User: A methionine in a helix marks the site on this CheW-like domain-containing protein from Pseudomonadota, and a nanobody rests a framework phenylalanine against it.

Target: MTSLLAFRLDEWRCALPLMTVERSYRAVAITPLPGAPAKIMGIVNVHGVVHPVIDLRHCFGLPTRPLSPADHLIIGRTWRRSVALVVNSVEGVFDCAQADIAAAETILPDMEYVSGILRLKDGMVLIHDLDRFLSLDEETLLDQALET

Starting nanobody: QVQLQESGGGTVQPGGSLKLSCSAAPERTLSVVTMGWFRQAPGQEREFVAGINMATGSSYYADSVKGRFTISRDNAMNAVYLQMNSVKAEDTAVYYCAALAARLVRGGREIDRYWGQGTQVTVSS

Modelled complex:
């Protein structure tokens, strides 16, 4: 068994491993961060802690769009730092059997940020891996941008 | 706000057993969705150990502890327990109770993770 946080990005049904999730809430204004990697929309300050905001739409080659007041932020922890994701909605927590999760690279080879796929009767859920979003070079650029 | 209190840590010999306890005191506006345990050894990142869905009782484990550790709940006491059996040297860490809690607000659901202060477990001969 594993536990997941379900969310939506446009028509896509997505999830994160629940153990990586720290919080979620309605989206707030994002402050631009000059010098950050292109996939970083900026930063948010939550209770005095700064989180870089990853642009999932940029990561997946989807058309970019402005932040909507109806959007949500998910704060999650990578191997190096906490990050924020902008998503359309957070749908809740659910459990599934690990055996029901297929390896993503055999089905969706061009989606390097997705580690697993859960097949349901009415579609698929894309399981994301937060550790895959930033390369080491991008982590360095982000560190430099946050120092200034 | 959810207050978490761990207990039961200590020193245990390899192959031995230890039971950790955690109680939660959520604010009236919060519903605890899951509770569980993470651990952190010196110089290592905090890692997941075990979790339980407080509504369904479904439990889930890190691969490194499957078959040796068992998580259980007591909804009347708002508590969870980690039974640690066949302990190994690599189980030495500070163990943190964690709760994921939800609040319904206008415009959606807000989710937050809450942490206890930690309890030391030391496996030594």
């Amino acid at each position: 068994m594993t536990s997941l946080l379900a969310f939506r990005l446009d028509e896509w049904r997505c999830a994160l491993p629940l153990m990586t999730v720290e919080r979620s809430y309605r989206a707030v204004a994002i402050t631009p961060l000059p010098g950050a990697p292109a996939k970083i929309m900026g930063i948010v300050n939550v209770h005095g802690v700064v989180h870089p905001v990853i642009d999932l739409r940029h990561c997946f080659g989807l058309p970019t769009r402005p932040l909507s007041p109806a959007d949500h932020l998910i704060i999650g922890r990578t191997w190096r730092r906490s990050v924020a994701l902008v998503v359309n909605s957070v749908e809740g927590v659910f459990d599934c059997a690990q055996a029901d999760i297929a390896a993503a690279e055999t089905i969706l080879p061009d989606m390097e940020y997705v580690s697993g796929i859960l097949r349901l009767k009415d579609g698929m859920v894309l399981i994301h891996d937060l550790d895959r979003f930033l390369s080491l070079d991008e982590e360095t650029l982000l560190d430099q941008a946050l120092e200034t | 706000q959810v207050q978490l209190q761990e207990s039961g840590g200590g020193t245990v010999q390899p192959g031995g057993s230890l039971k950790l306890s955690c109680s939660a005191a959520p604010e009236r506006t919060l519903s605890v969705v899951t509770m569980g345990w993470f651990r952190q050894a010196p110089g290592q990142e905090r890692e997941f150990v075990a979790g339980i869905n407080m509504a369904t009782g479904s439990s889930y484990y890190a691969d490194s502890v499957k078959g040796r550790f068992t998580i259980s709940r007591d909804n009347a006491m708002n508590a969870v327990y980690l039974q640690m059996n066949s302990v190994k040297a690599e189980d030495t860490a500070v163990y943190y109770c964690a709760a994921l809690a939800a609040r319904l607000v206008r415009g959606g659901r807000e989710i937050d993770r809450y942490w206890g202060q930690g309890t030391q477990v030391t496996v030594s001969s």

How should I read the results?

Expert: All structures and binding changes here are computational predictions, not observations. Numbering runs sequentially along each chain, with no antibody scheme. Each mutant builds on the best design so far and is compared with it.

User: Binder G108, in CDR3, has no steady contact with the target. Does the G108D mutant bind less well than the starting design?

Expert: No, it is predicted to bind far better, and becomes the best design so far. D108 forms a salt bridge with target R26, and binder S58 now packs on target D95. Pairing opposite charges probably drives the gain.

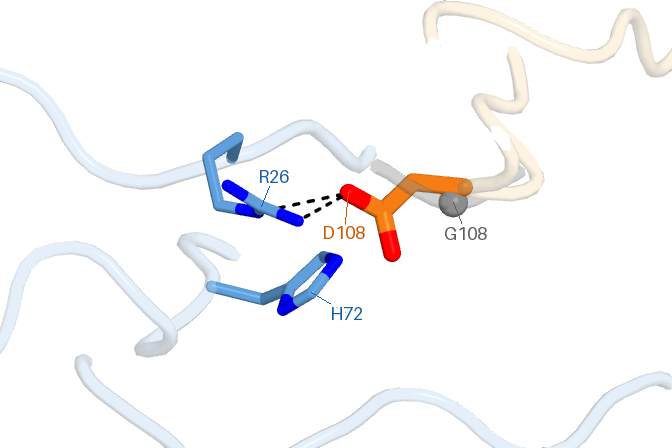
G108D near target R26 and H72, with the old side chain gray, the new one orange and target residues blue. The close-ups each come from a single predicted structure, whose polar contacts are dashed; the text goes by what most predictions agree on, which may be fewer bonds.

User: Binder T56, in CDR2, hydrogen-bonds to target D95, while I111, in CDR3, shares a backbone hydrogen bond with target S24. What would you expect from T56S with I111E?

Expert: Probably much weaker binding, so both are dropped. No reliable complex emerges, leaving no contacts to inspect and no way to divide the blame.

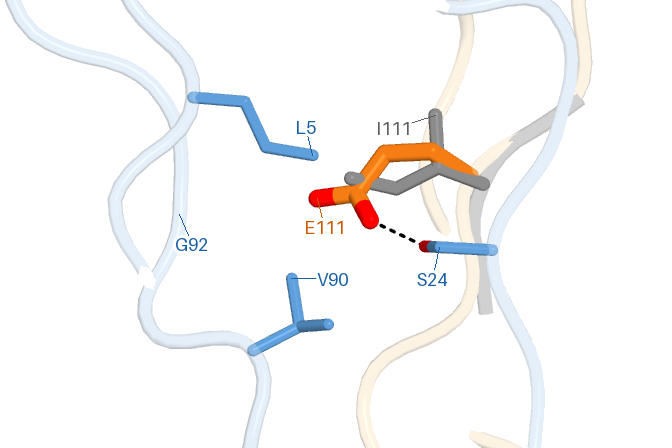
I111E with target L5, S24, V90 and G92.

User: Binder Y60, in CDR2, lies against target M1, T2 and S3. Is binding better with Y60Q?

Expert: No, it is predicted to be worse. Q60 hydrogen-bonds to T2 and packs on it, but loses M1 and S3. A broad ring seems to cover the target's N-terminus better than a flexible amide, so Y60 stays.

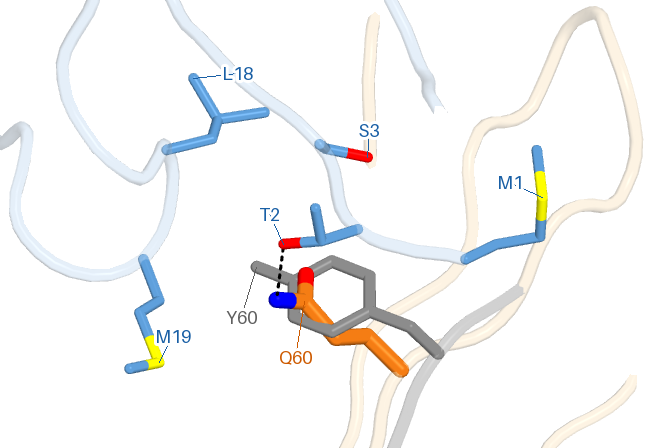
Y60Q with target M1, T2, S3, L18 and M19.

User: Binder S59, in CDR2, grazes target M1, and D108 pairs with target R26. Is binding preserved with S59A and D108Y?

Expert: No, predicted binding is greatly reduced, and the mutant is discarded. A59 still grazes M1, while Y108 packs on target R26 and H72 without a salt bridge. The missing charge is the likelier cause, though two residues change.

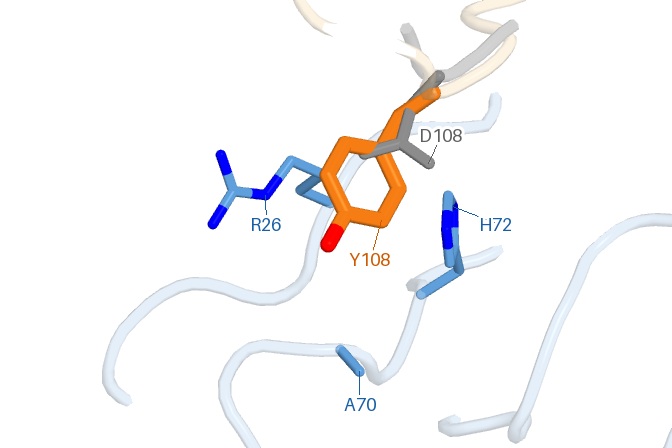
D108Y with target R26, A70 and H72.

User: Will T56Y, replacing the binder threonine that hydrogen-bonds to target D95, let it engage more strongly?

Expert: No, far less strongly in the prediction, so T56 stays. The binder finds no convincing placement. Tyrosine may be too bulky here, but no contacts are available to confirm that.

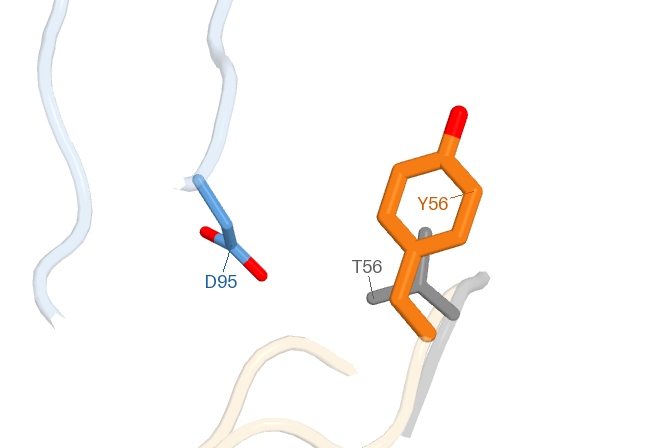
T56Y beside target D95.

User: Binder D112, in CDR3, packs on target R23 and forms a salt bridge with it, while S59 brushes target M1. Which direction does binding move with S59A and D112S?

Expert: Upward in the model, making this the best design so far. A59 still brushes M1, and S112 only skims target E22 and R23. Binder F38 gains packing on target M19, while T56 loses its hydrogen bond to D95. These contacts do not readily explain the gain, and neither mutation can take sole credit, but the R23 salt bridge appears dispensable.

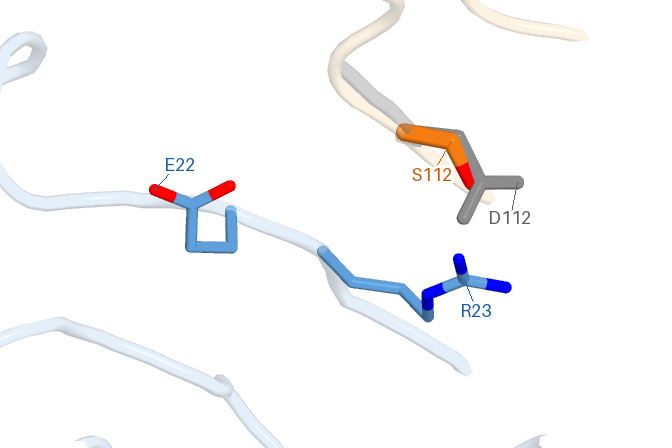
D112S with target E22 and R23.

User: Binder S58, in CDR2, packs on target D95. Does the S58D mutant bind less well than the best design so far?

Expert: Yes, less well by prediction, so S58 remains. D58 touches target M1 and D95, but brings two negative charges together, and their repulsion probably outweighs the added contact.

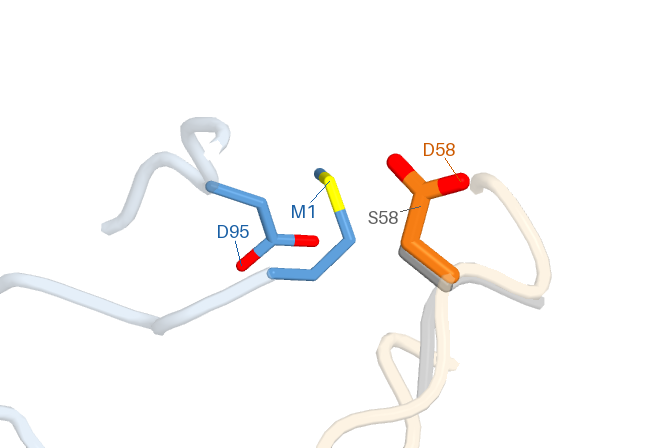
S58D with target M1 and D95.

User: Binder A55, in CDR2, has no consistent contact, and I111 bonds to the backbone of target S24. What should A55V with I111L do?

Expert: Probably weaken binding greatly, so neither is kept. The nanobody docks differently: V55 packs on target P17 and makes a backbone hydrogen bond to Q98, while L111 meets target R77 instead of S24. Losing the original backbone pairing may be the cost, but either mutation could cause the shift.

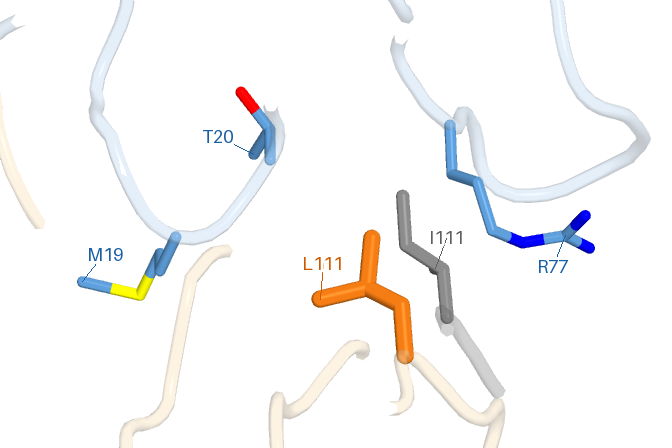
I111L with target M19, T20 and R77, with the old and new binders overlaid.

User: Binder L100, in CDR3, packs on target L18. Does the nanobody bind better with L100W?

Expert: Yes, it is predicted to bind better, and is now the best design so far. W100 packs on target L18 and M19 and hydrogen-bonds to the backbone of L18 and V21. Binder R113 gives up those same backbone partners and now has a salt bridge with target E22. Binder N53, D108 and I111 also add contacts. Tryptophan probably suits this spot because it combines a large nonpolar face with a hydrogen-bond donor.

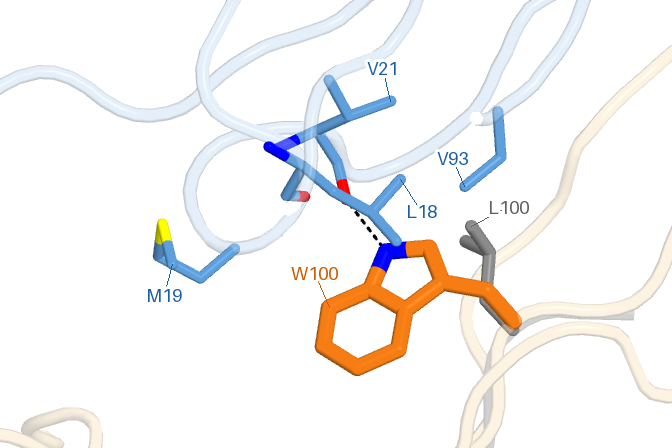
L100W with target L18, M19, V21 and V93.

User: Binder R113, in CDR3, holds target E22 through packing, a backbone hydrogen bond and that salt bridge. Is binding preserved with R113H?

Expert: No, the model has it sharply reduced, so R113 stays. H113 keeps the packing and backbone bond but loses the salt bridge, probably because histidine is shorter and mostly uncharged.

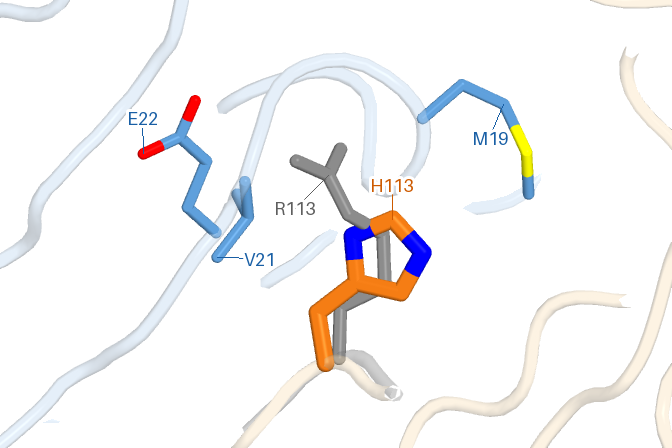
R113H with target M19, V21 and E22.

User: Binder W100 contacts target L18, M19 and V21, and R113 holds E22. Will W100L with R113L strengthen binding?

Expert: No, predicted binding is far weaker, and both are rejected. No dependable pose forms. Leucine at 100 works in earlier designs alongside R113, so the likely trouble is that neither side chain can now donate hydrogen bonds to the target backbone.

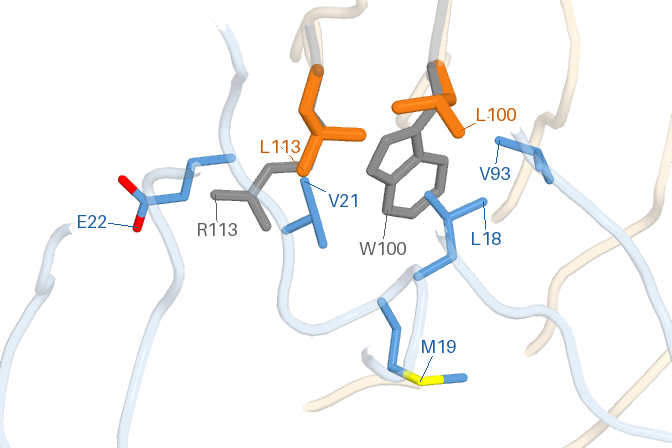
W100L and R113L with target L18, M19, V21, E22 and V93, overlaid on the earlier design's pose.

User: Which way does binding move with R113P, replacing the arginine paired with target E22 through both side chain and backbone?

Expert: Steeply downward in the prediction, so it is set aside. The model cannot settle on a complex. Proline lacks both the positive charge and a backbone NH, so it could disrupt both links.

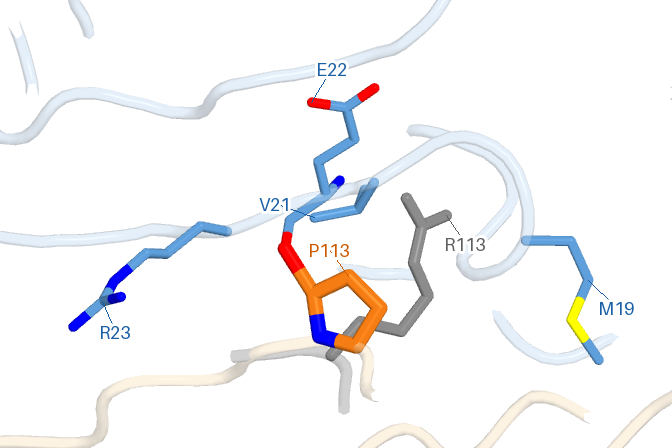
R113P with target M19, V21, E22 and R23.

User: Binder Y60 still covers target M1, T2 and S3. Does the Y60F mutant bind less well?

Expert: No, about as well by prediction, and Y60 is retained. F60 packs on M1 and S3, though not T2. Together with Y60Q, this suggests the ring matters more than the hydroxyl.

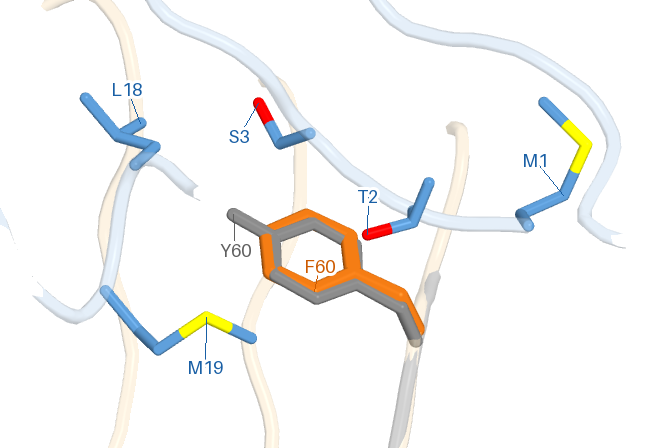
Y60F with target M1, T2, S3, L18 and M19.

User: Binder I111 hydrogen-bonds through its backbone to target S24. What would you expect from I111E alone?

Expert: Probably much weaker binding, so I111 stays. E111 keeps those bonds and packs on target L5, while binder R109 and E110 gain contacts with target G92 and S24. The extra contacts do not account for the drop; placing a charge against nonpolar L5 may. This mutation could also explain the earlier loss with T56S.

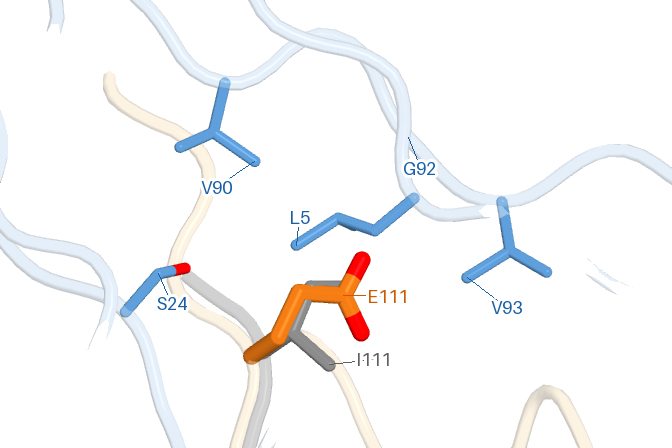
I111E with target L5, S24, V90, G92 and V93.

User: Is binding better with R113T, in place of the arginine that packs on and pairs with target E22?

Expert: No, it is computed to be far worse, and is not kept. T113 retains the packing and backbone pairing, and adds hydrogen bonds to the backbone of target V21 and E22. These apparently cannot replace arginine's reach and charge.

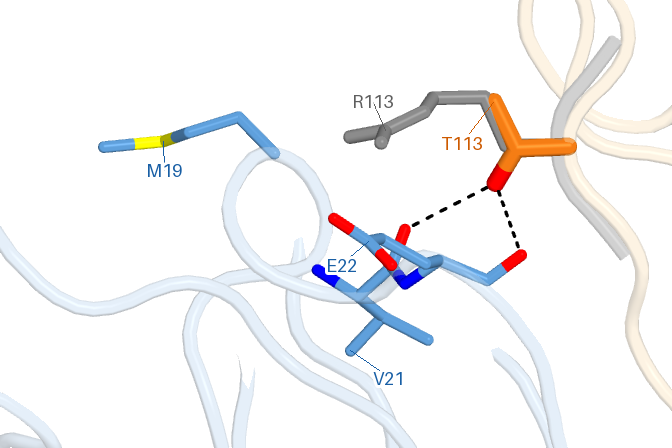
R113T with target M19, V21 and E22.

User: Binder R106, in CDR3, makes only glancing contact with target R26. Is binding preserved with R106M?

Expert: Yes, essentially preserved in the model, and the best design so far is unchanged. M106 touches R26 just as lightly, so the position seems too peripheral for its charge to matter.

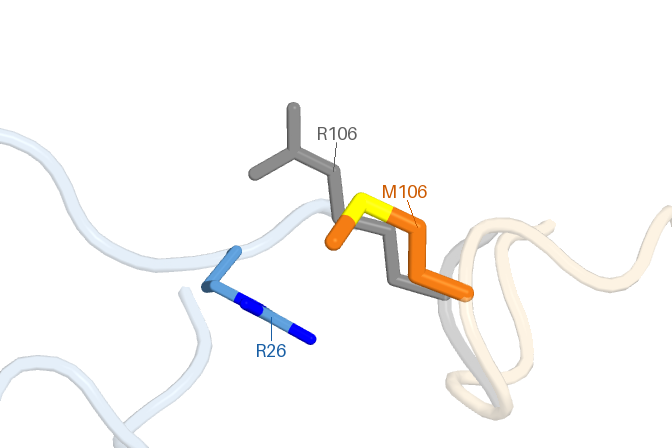
R106M beside target R26.

User: Binder N53, in CDR2, packs on and hydrogen-bonds to target D95, while W100 contacts L18, M19 and V21. Will N53R with W100M let it engage more strongly?

Expert: No, much less strongly by prediction, so both are dropped. R53 gains a salt bridge with D95 and packing on target V93, but M100 touches only L18. Binder R113 returns to the backbone of L18 and V21 and loses its E22 salt bridge, while T34 loses contact with L18. Removing tryptophan plausibly undoes that arrangement, though N53R may share the blame.

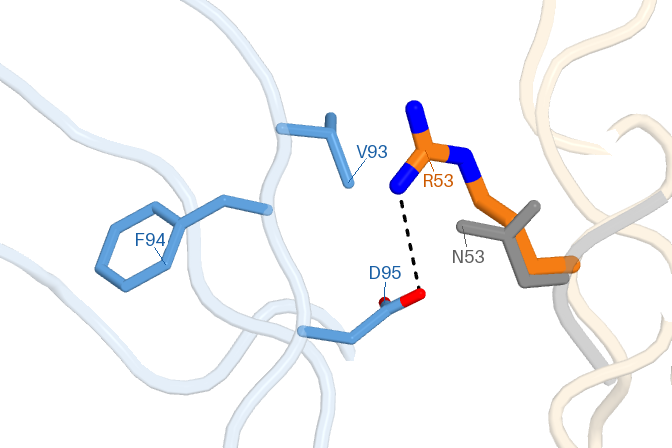
N53R with target V93, F94 and D95.

User: Which design is best overall?

Expert: The one carrying S59A, L100W, G108D and D112S. It has a confidently modelled interface and is predicted to bind far better than the start.

Final nanobody: QVQLQESGGGTVQPGGSLKLSCSAAPERTLSVVTMGWFRQAPGQEREFVAGINMATGSAYYADSVKGRFTISRDNAMNAVYLQMNSVKAEDTAVYYCAAWAARLVRGDREISRYWGQGTQVTVSS

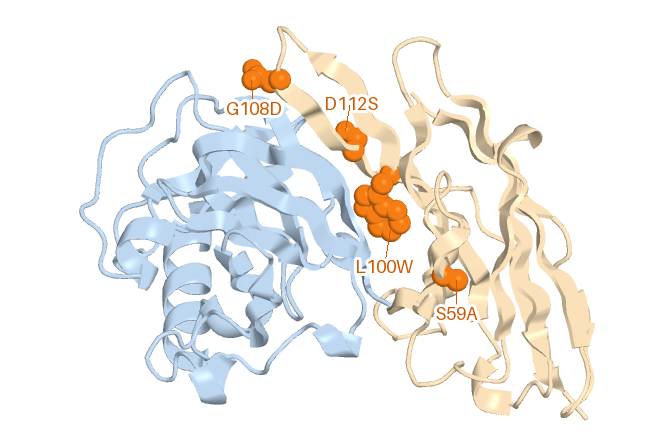
The whole final complex, with the target pale blue, the binder pale orange and side chains that differ from the start as orange spheres.

User: What does this target want from a binder?

Expert: The predictions favor a CDR3 that pairs with the target backbone at E22 and S24, supported by matching charges: binder R113 against E22 and D108 against R26. They favor tryptophan at binder 100, covering target L18 and M19 while bonding to the backbone, and isoleucine at 111. In CDR2, they favor an aromatic ring at 60 over the target's N-terminus, with neutral polar N53 and S58 beside target D95. Binder F38 and F48 also pack on M19, and V33 on target V93, though no mutant probes them. Position 106 tolerates methionine, and 112 need not be acidic.

The predictions disfavor an acid at 58 or 111, tyrosine at 56, glutamine at 60 and every tested replacement of R113, and they suggest keeping the charge at 108.